Designing a minibinder against a Runella response regulator

The target is a response regulator from Runella, possibly a single domain of it: MKNEKVNIFYIDDDADDRMLFEEALAEVDKSIALTALEDADELLYILDNPPPVPYLIFVDLNMPRKNGYQLLKEIKSNQSFRRFPVLILTTSAEEEAIENARLLGANAFITKPSNFASLKAILNKCLKLDWNIASPHGFVIGAN

The starting binder is a helical protein of 80 residues: MDRARRRELEELVRLRRAARAEFLLALKQARRDRREGRNVNESERRAAIYFRIFFELKKILRRRFPRRDIREARREIARQ

In silico complex, binder last:
């Protein structure tokens, strides 16, 4: 009861991508809790009504109604939420998408990899990084 | 959207779901083989193949169809 689990949040409207992310995370570390959501407003409601409190928030950019850029902006402009690391995990690798995410305050940008082993490796790397200090990691994580 | 283009969209969405299913089956087999001390090379190779197909089909769908149409087709096919 008193042991706090690491909580990962993943917001993506694609149920297939959410399922594969869950499978990859479970292979990296079964003890990590995952909150996978399809809707940006549902995430904002949970953040305003903890627990659980996210350790990392992965956000897809391409979502209906409120897209990942809008969600990112809302998280980073909120005094209570901006402390949470937000990692973009999306299909696109366009320079404009990367720069927009950087300007809106994303902590990292990840292009969804083309193989499951790479997805697991990226998740493992993200879990090992220290997001509370300036790190020598580059903004773009992965095969870009 | 005309009937031929709608049929193409639905076909690709069904193929992507099939690739996901095959990937998950191969992944489950790899986990079982690992637990029981059997070689995992074949099941992991199958998993890699189907994951790649799944990934490439999303790119094709996004290139050829509006996101709204893809979402609607996914919902419709999931009801079947």
């Amino acid at each position: 009861m008193k042991n706090e689990k690491v909580n990962i949040f993943y917001i993506d409207d694609d149920a297939d991508d959410r399922m594969l992310f869950e499978e990859a995370l479970a292979e990296v570390d079964k003890s990590i809790a995952l909150t996978a959501l399809e809707d940006a407003d549902e995430l904002l409601y949970i953040l305003d009504n903890p627990p659980p409190v996210p350790y990392l928030i992965f956000v897809d950019l391409n979502m209906p109604r409120k897209n990942g850029y809008q969600l990112l902006k809302e998280i980073k402009s909120n005094q209570s939420f901006r402390r949470f690391p937000v990692l973009i995990l999306t299909t696109s690798a366009e320079e404009e998408a990367i720069e927009n995410a950087r300007l809106l305050g994303a902590n990292a940008f990840i292009t969804k990899p083309s193989n499951f082993a790479s997805l697991k490796a990226i998740l493992n790397k993200c879990l090992k990084l220290d997001w509370n200090i300036a790190s020598p990691h580059g903004f773009v994580i992965g095969a870009n | 959207m005309d009937r031929a283009r709608r049929r193409e969209l639905e076909e690709l969405v069904r193929l992507r779901r099939a690739a996901r299913a095959e990937f998950l089956l191969a992944l489950k087999q790899a986990r079982r083989d690992r637990r029981e001390g059997r070689n995992v090379n074949e099941s992991e190779r199958r998993a890699a193949i189907y994951f790649r197909i799944f990934f490439e089909l999303k790119k094709i769908l996004r290139r050829r169809f509006p996101r709204r149409d893809i979402r609607e087709a996914r919902r419709e096919i999931a009801r079947q």

The site on the target has an acidic patch (D12, D13, D14, D16, D17 and D60), a helix displaying M19, L20, E23 and E27, and a loop from K112 to N115 leading into F116 and A117. All structures and binding changes here come from a computational model, not from observation. Each design is made from, and compared with, the best binder so far, called the parent sequence.

What does F23->R/R31->L do? In the binder's first helix, F23 rests against target L20 and F116, while R31 forms salt bridges with target E23 and E27. The pair is predicted to diminish binding sharply, and the model cannot place the binder reliably. Putting charge on a hydrophobic patch and removing it from an acidic one could both be costly. The parent sequence stays.

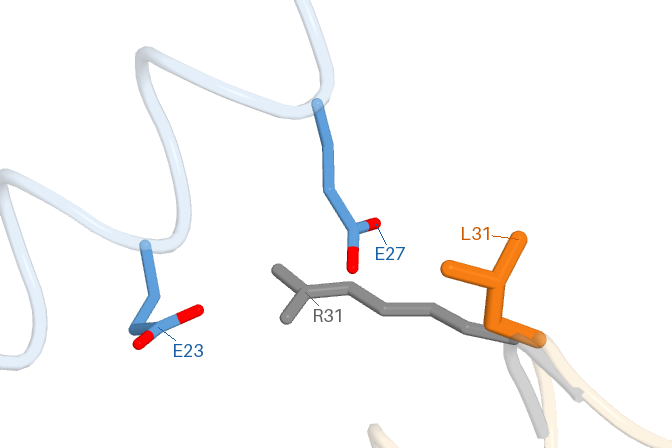
R31->L near target E23 and E27, with the variant laid onto its parent's pose, the old side chain gray, the new one orange and target residues blue. In every panel, a dashed line is a polar contact in that particular model; the text counts only contacts that most of the models share.

How does F55->H fare? F55, in the second helix, lies against target P113 and S114. This design is predicted to bind more tightly and becomes the parent sequence. H55 keeps both contacts, so they do not explain the gain, though a smaller, more polar ring may suit this loop.

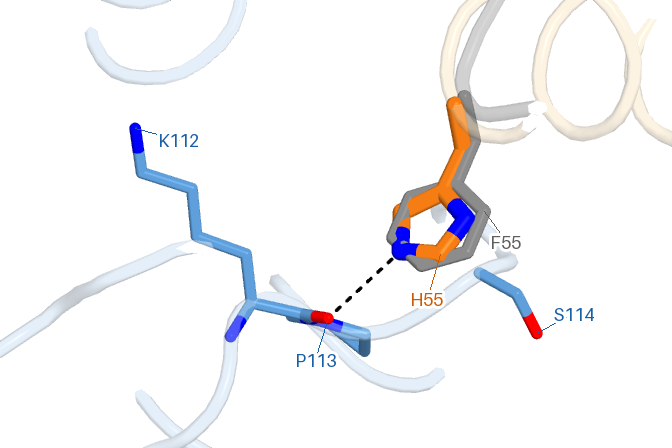
F55->H beside target K112, P113 and S114.

What follows from R31->K/F51->V? R31 pairs with target E23 and E27, and F51, in the second helix, sits among target L20, S114, N115 and F116. The calculation strongly disfavors the design and finds no dependable pose. Lysine keeps the charge whereas valine gives up much bulk, making position 51 the likelier cause, although this pair cannot establish that.

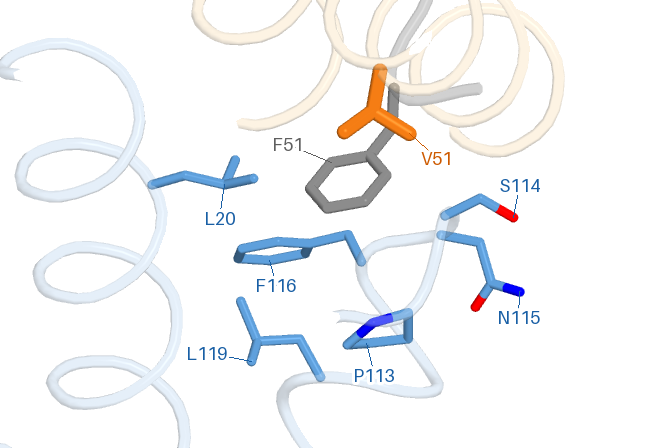
F51->V with target L20, P113 to F116, and L119.

What about F23->M/R75->K? F23 touches target L20 and F116, and R75, in the third helix, has no lasting target contact. The modelled interface deteriorates greatly. M23 reaches only L20, K75 stays out of contact, and binder H55 loses target P113. The lost ring may matter, but neither substitution is tested alone.

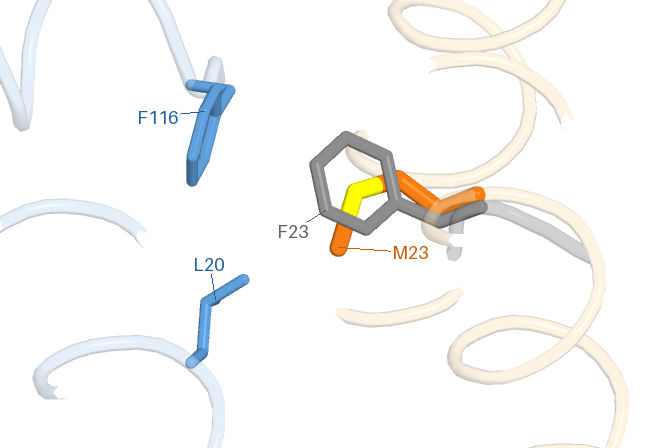
F23->M beside target L20 and F116.

What happens with F51->L alone? The F51 ring spans target L20 and the stretch from S114 to F116. Predicted binding is far weaker, with no trustworthy pose. Leucine is also hydrophobic, so the ring's size and flat shape probably count.

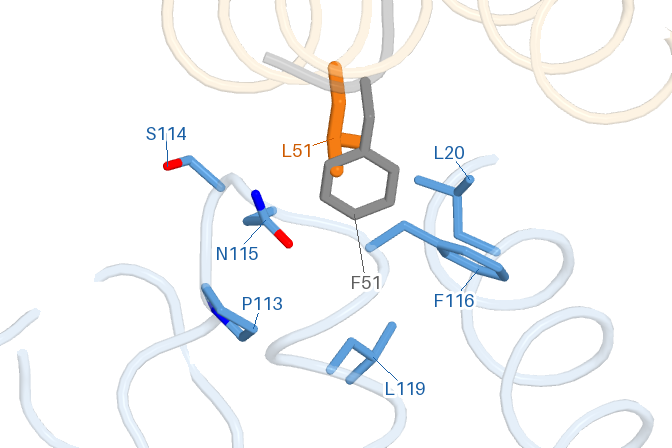
F51->L with target L20, P113 to F116, and L119.

How does the interface respond to R74->F? R74, in the third helix, forms salt bridges with target D13 and D14. The substitution is predicted to be very damaging. F74 lies against target D16 instead, and binder R16 loses its salt bridge to target D17. A neutral ring seems a poor replacement for a cation among these aspartates.

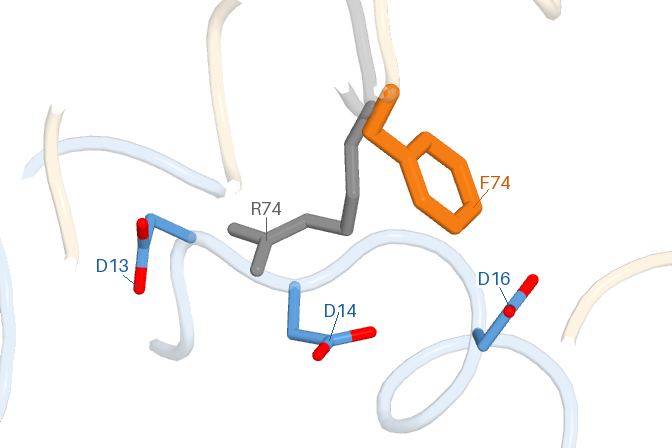
R74->F near target D13, D14 and D16.

What is the effect of F54->D? F54, in the second helix, leans on target D16 and L20. The design is predicted to bind more weakly. D54 puts negative charge near target D16 and D17, while binder K58 and R74 lose salt bridges to target D14 and D13, respectively. Repulsion and lost packing are both plausible causes.

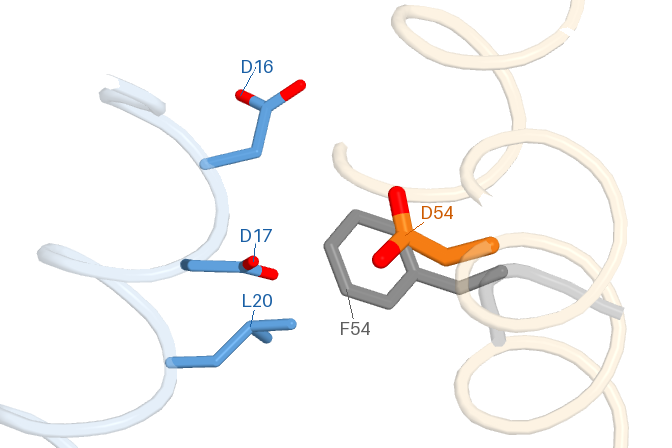
F54->D near target D16, D17 and L20.

Where does F51->I lead? It replaces the ring that meets target L20, S114, N115 and F116 with a branched side chain. The calculation heavily disfavors it, and the binder's placement becomes uncertain. As with leucine, an aliphatic group apparently cannot fill this space as the ring does.

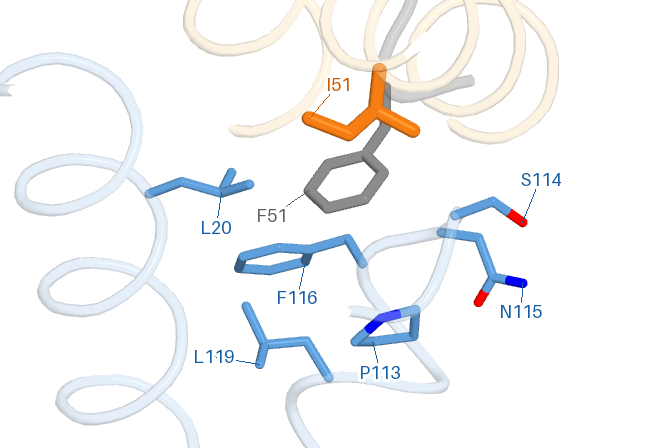
F51->I with target L20, P113 to F116, and L119.

What comes of A48->E/R62->D? Both sit in the second helix, where A48 makes no consistent target contact and R62 only grazes target N62, T91 and S92. Together they are predicted to boost binding, and both enter the parent sequence. E48 nestles against target N115 and F116 and hydrogen bonds to the backbone of F116 and A117. D62 just brushes target T91, while binder L24 gains target M19 and F51 gains target L119. A carboxylate suits the free backbone NH groups at the start of a helix, which may explain the gain, but the two substitutions are not separated.

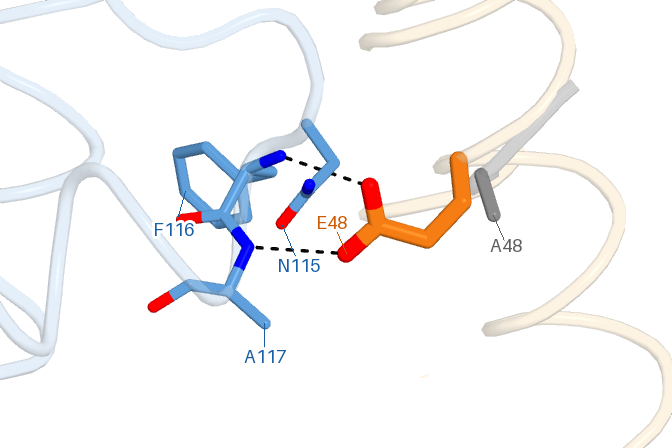
A48->E beside target N115, F116 and A117.

Does R52->K matter? R52, in the second helix, only skims target S114. Predicted binding is essentially unchanged, so the parent sequence stays. K52 makes the same faint contact, as might be expected at the edge of an interface.

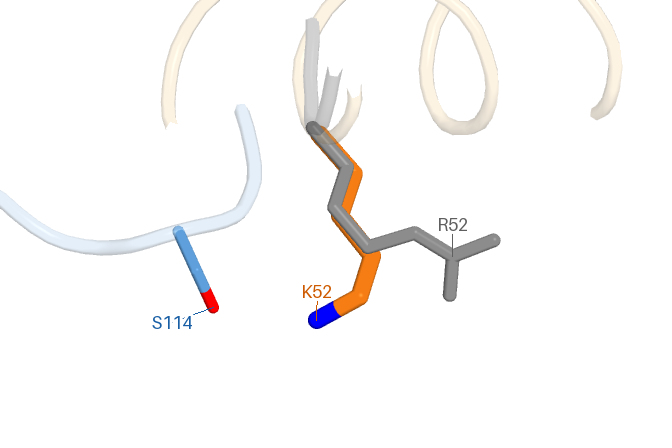
R52->K near target S114.

What does R31->K do by itself? R31 bridges target E23 and E27. The substitution is predicted to be tolerated, with no clear gain, and is not kept. K31 retains both salt bridges, so either cation seems to serve. This also points to F51->V as the damaging half of the earlier pair.

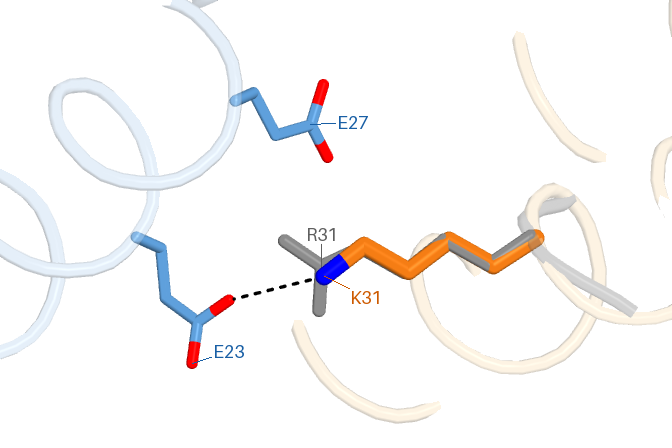
R31->K facing target E23 and E27.

How does F23->L/K58->R compare? F23 contacts target L20 and F116. K58, in the second helix, pairs with target D14 and D17 and lies near T91 and the like-charged K112. The modelled interface holds about level, and the parent sequence is retained. L23 touches only L20, while R58 forms salt bridges with target D12, D17 and D60. Either both substitutions are mild or they offset each other, so losing the contact between position 23 and F116 is not always costly overall.

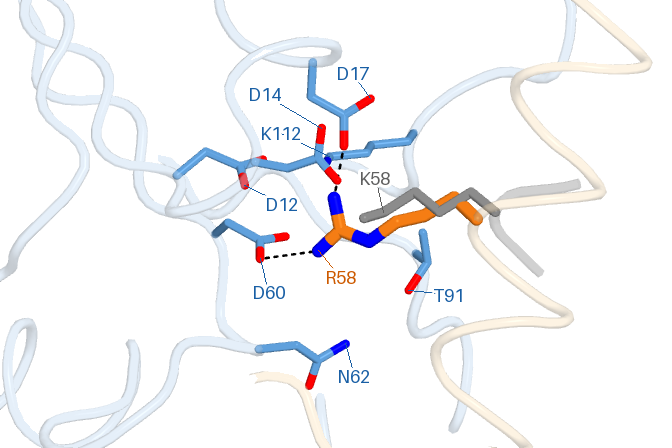
K58->R among target D12, D14, D17, D60 and K112.

What results from R16->W/R67->M? R16, in the first helix, forms salt bridges with target D14, D16 and D17, and R67, in the third, hydrogen bonds to the backbone of target N62. The pair is predicted to diminish binding severely. W16 merely rests on target D16, and M67 has no persistent partner. Removing two cations near the acidic patch is a likely cause, though the share of each is unknown.

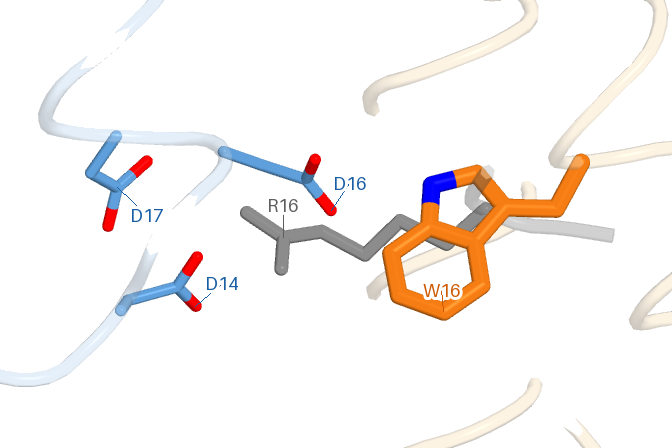
R16->W near target D14, D16 and D17.

How is F23->Y/L27->M received? In the first helix, F23 meets target L20 and F116, and L27 meets target E23 and F116. The modelled interface deteriorates markedly. Y23 keeps both partners, but M27 loses its own and only grazes target E27, and binder E48 loses target N115. Looser packing around F116 or an awkward hydroxyl could be responsible.

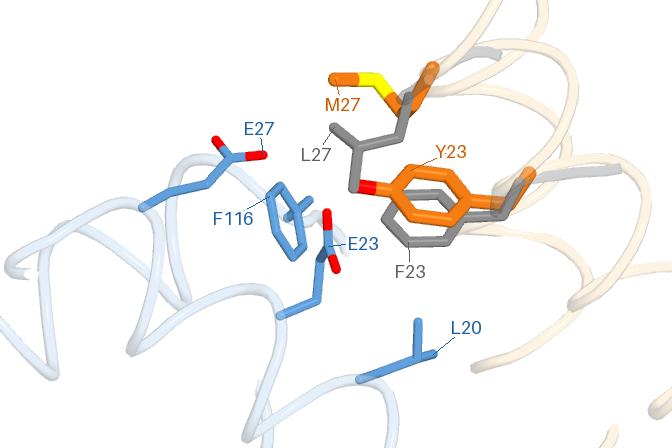
F23->Y/L27->M with target L20, E23, E27 and F116.

What does F51->L do now that the binder carries E48 and D62? In this parent sequence, F51 touches target L119 as well as L20, S114, N115 and F116. The design is predicted to bind far more weakly, again without a reliable pose. The added backbone hydrogen bonds apparently cannot make up for the ring.

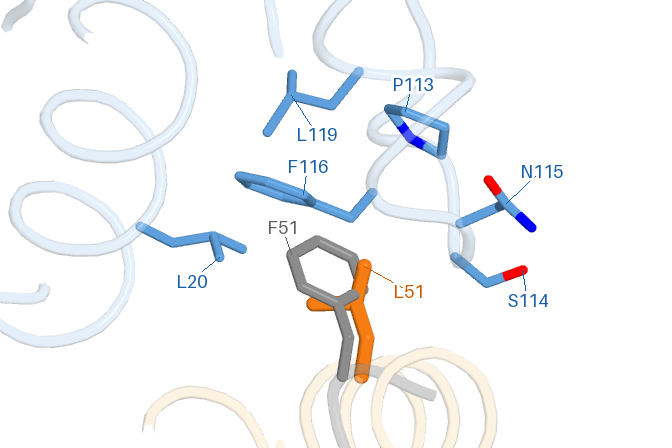
F51->L with target L20, P113 to F116, and L119.

What changes with R71->I? In this parent sequence, R71 of the third helix simply lies against target P64. The calculation shows no real preference, and the substitution is not carried forward. I71 keeps that contact, which suggests that a nonpolar surface is enough here.

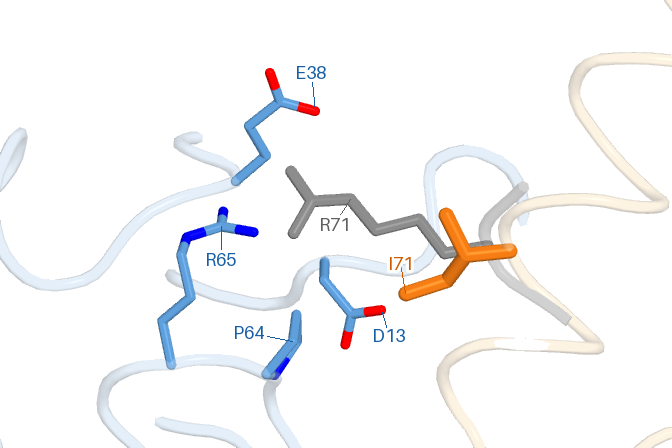
R71->I near target D13, P64 and R65.

What is the outcome of R20->K/F54->Y? R20, in the first helix, touches target M19 and forms a salt bridge with target D16, while F54 rests on target D16 and L20. The pair is predicted to be advantageous, and both are kept. K20 preserves the arginine's contacts, Y54 adds a hydrogen bond to target D17, and binder R67 gains a salt bridge to target D12. Unlike aspartate, tyrosine keeps the ring and offers the acidic patch a donor. That may be the reason, though neither substitution is tested alone.

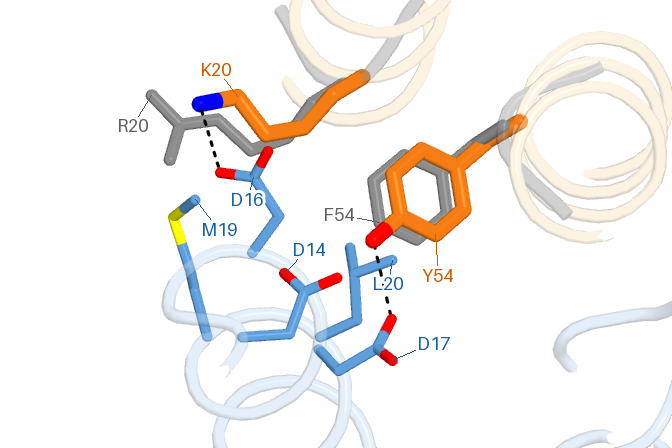
R20->K/F54->Y with target D14, D16, D17, M19 and L20.

The best design overall carries R20->K/A48->E/F54->Y/F55->H/R62->D. It is predicted to bind much more tightly than the starting binder, with a confidently modelled interface.

Its sequence is: MDRARRRELEELVRLRRAAKAEFLLALKQARRDRREGRNVNESERRAEIYFRIYHELKKILDRRFPRRDIREARREIARQ

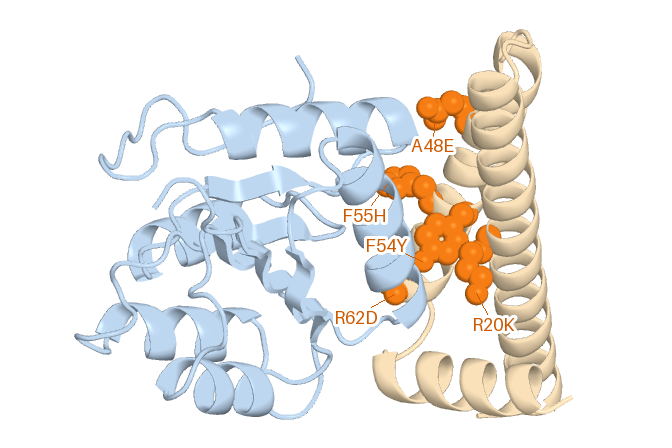
The whole final complex, with the target pale blue, the binder pale orange and side chains that differ from the start as orange spheres.

The predictions favor a hydrophobic center on target L20 and F116, built around binder F51 and supported by F23 and L27. Around it, they favor histidine at 55 against the target's P113 loop and, on the evidence of paired substitutions, glutamate at 48 for the backbone of target F116 and A117 and tyrosine at 54 for target D17. They also favor cations facing the target's acidic residues, at binder positions 16, 20, 58, 67 and 74 for the aspartate patch and at 31 for E23 and E27. Positions 31 and 52 accept lysine, and 71 accepts isoleucine.

The calculation disfavors smaller aliphatic side chains at binder position 51, negative charge at 54, and neutral replacements for R74 or for R16 and R67 together. Position 23 calls for caution, since only the design with leucine there, alongside R58, matches its parent's predicted binding.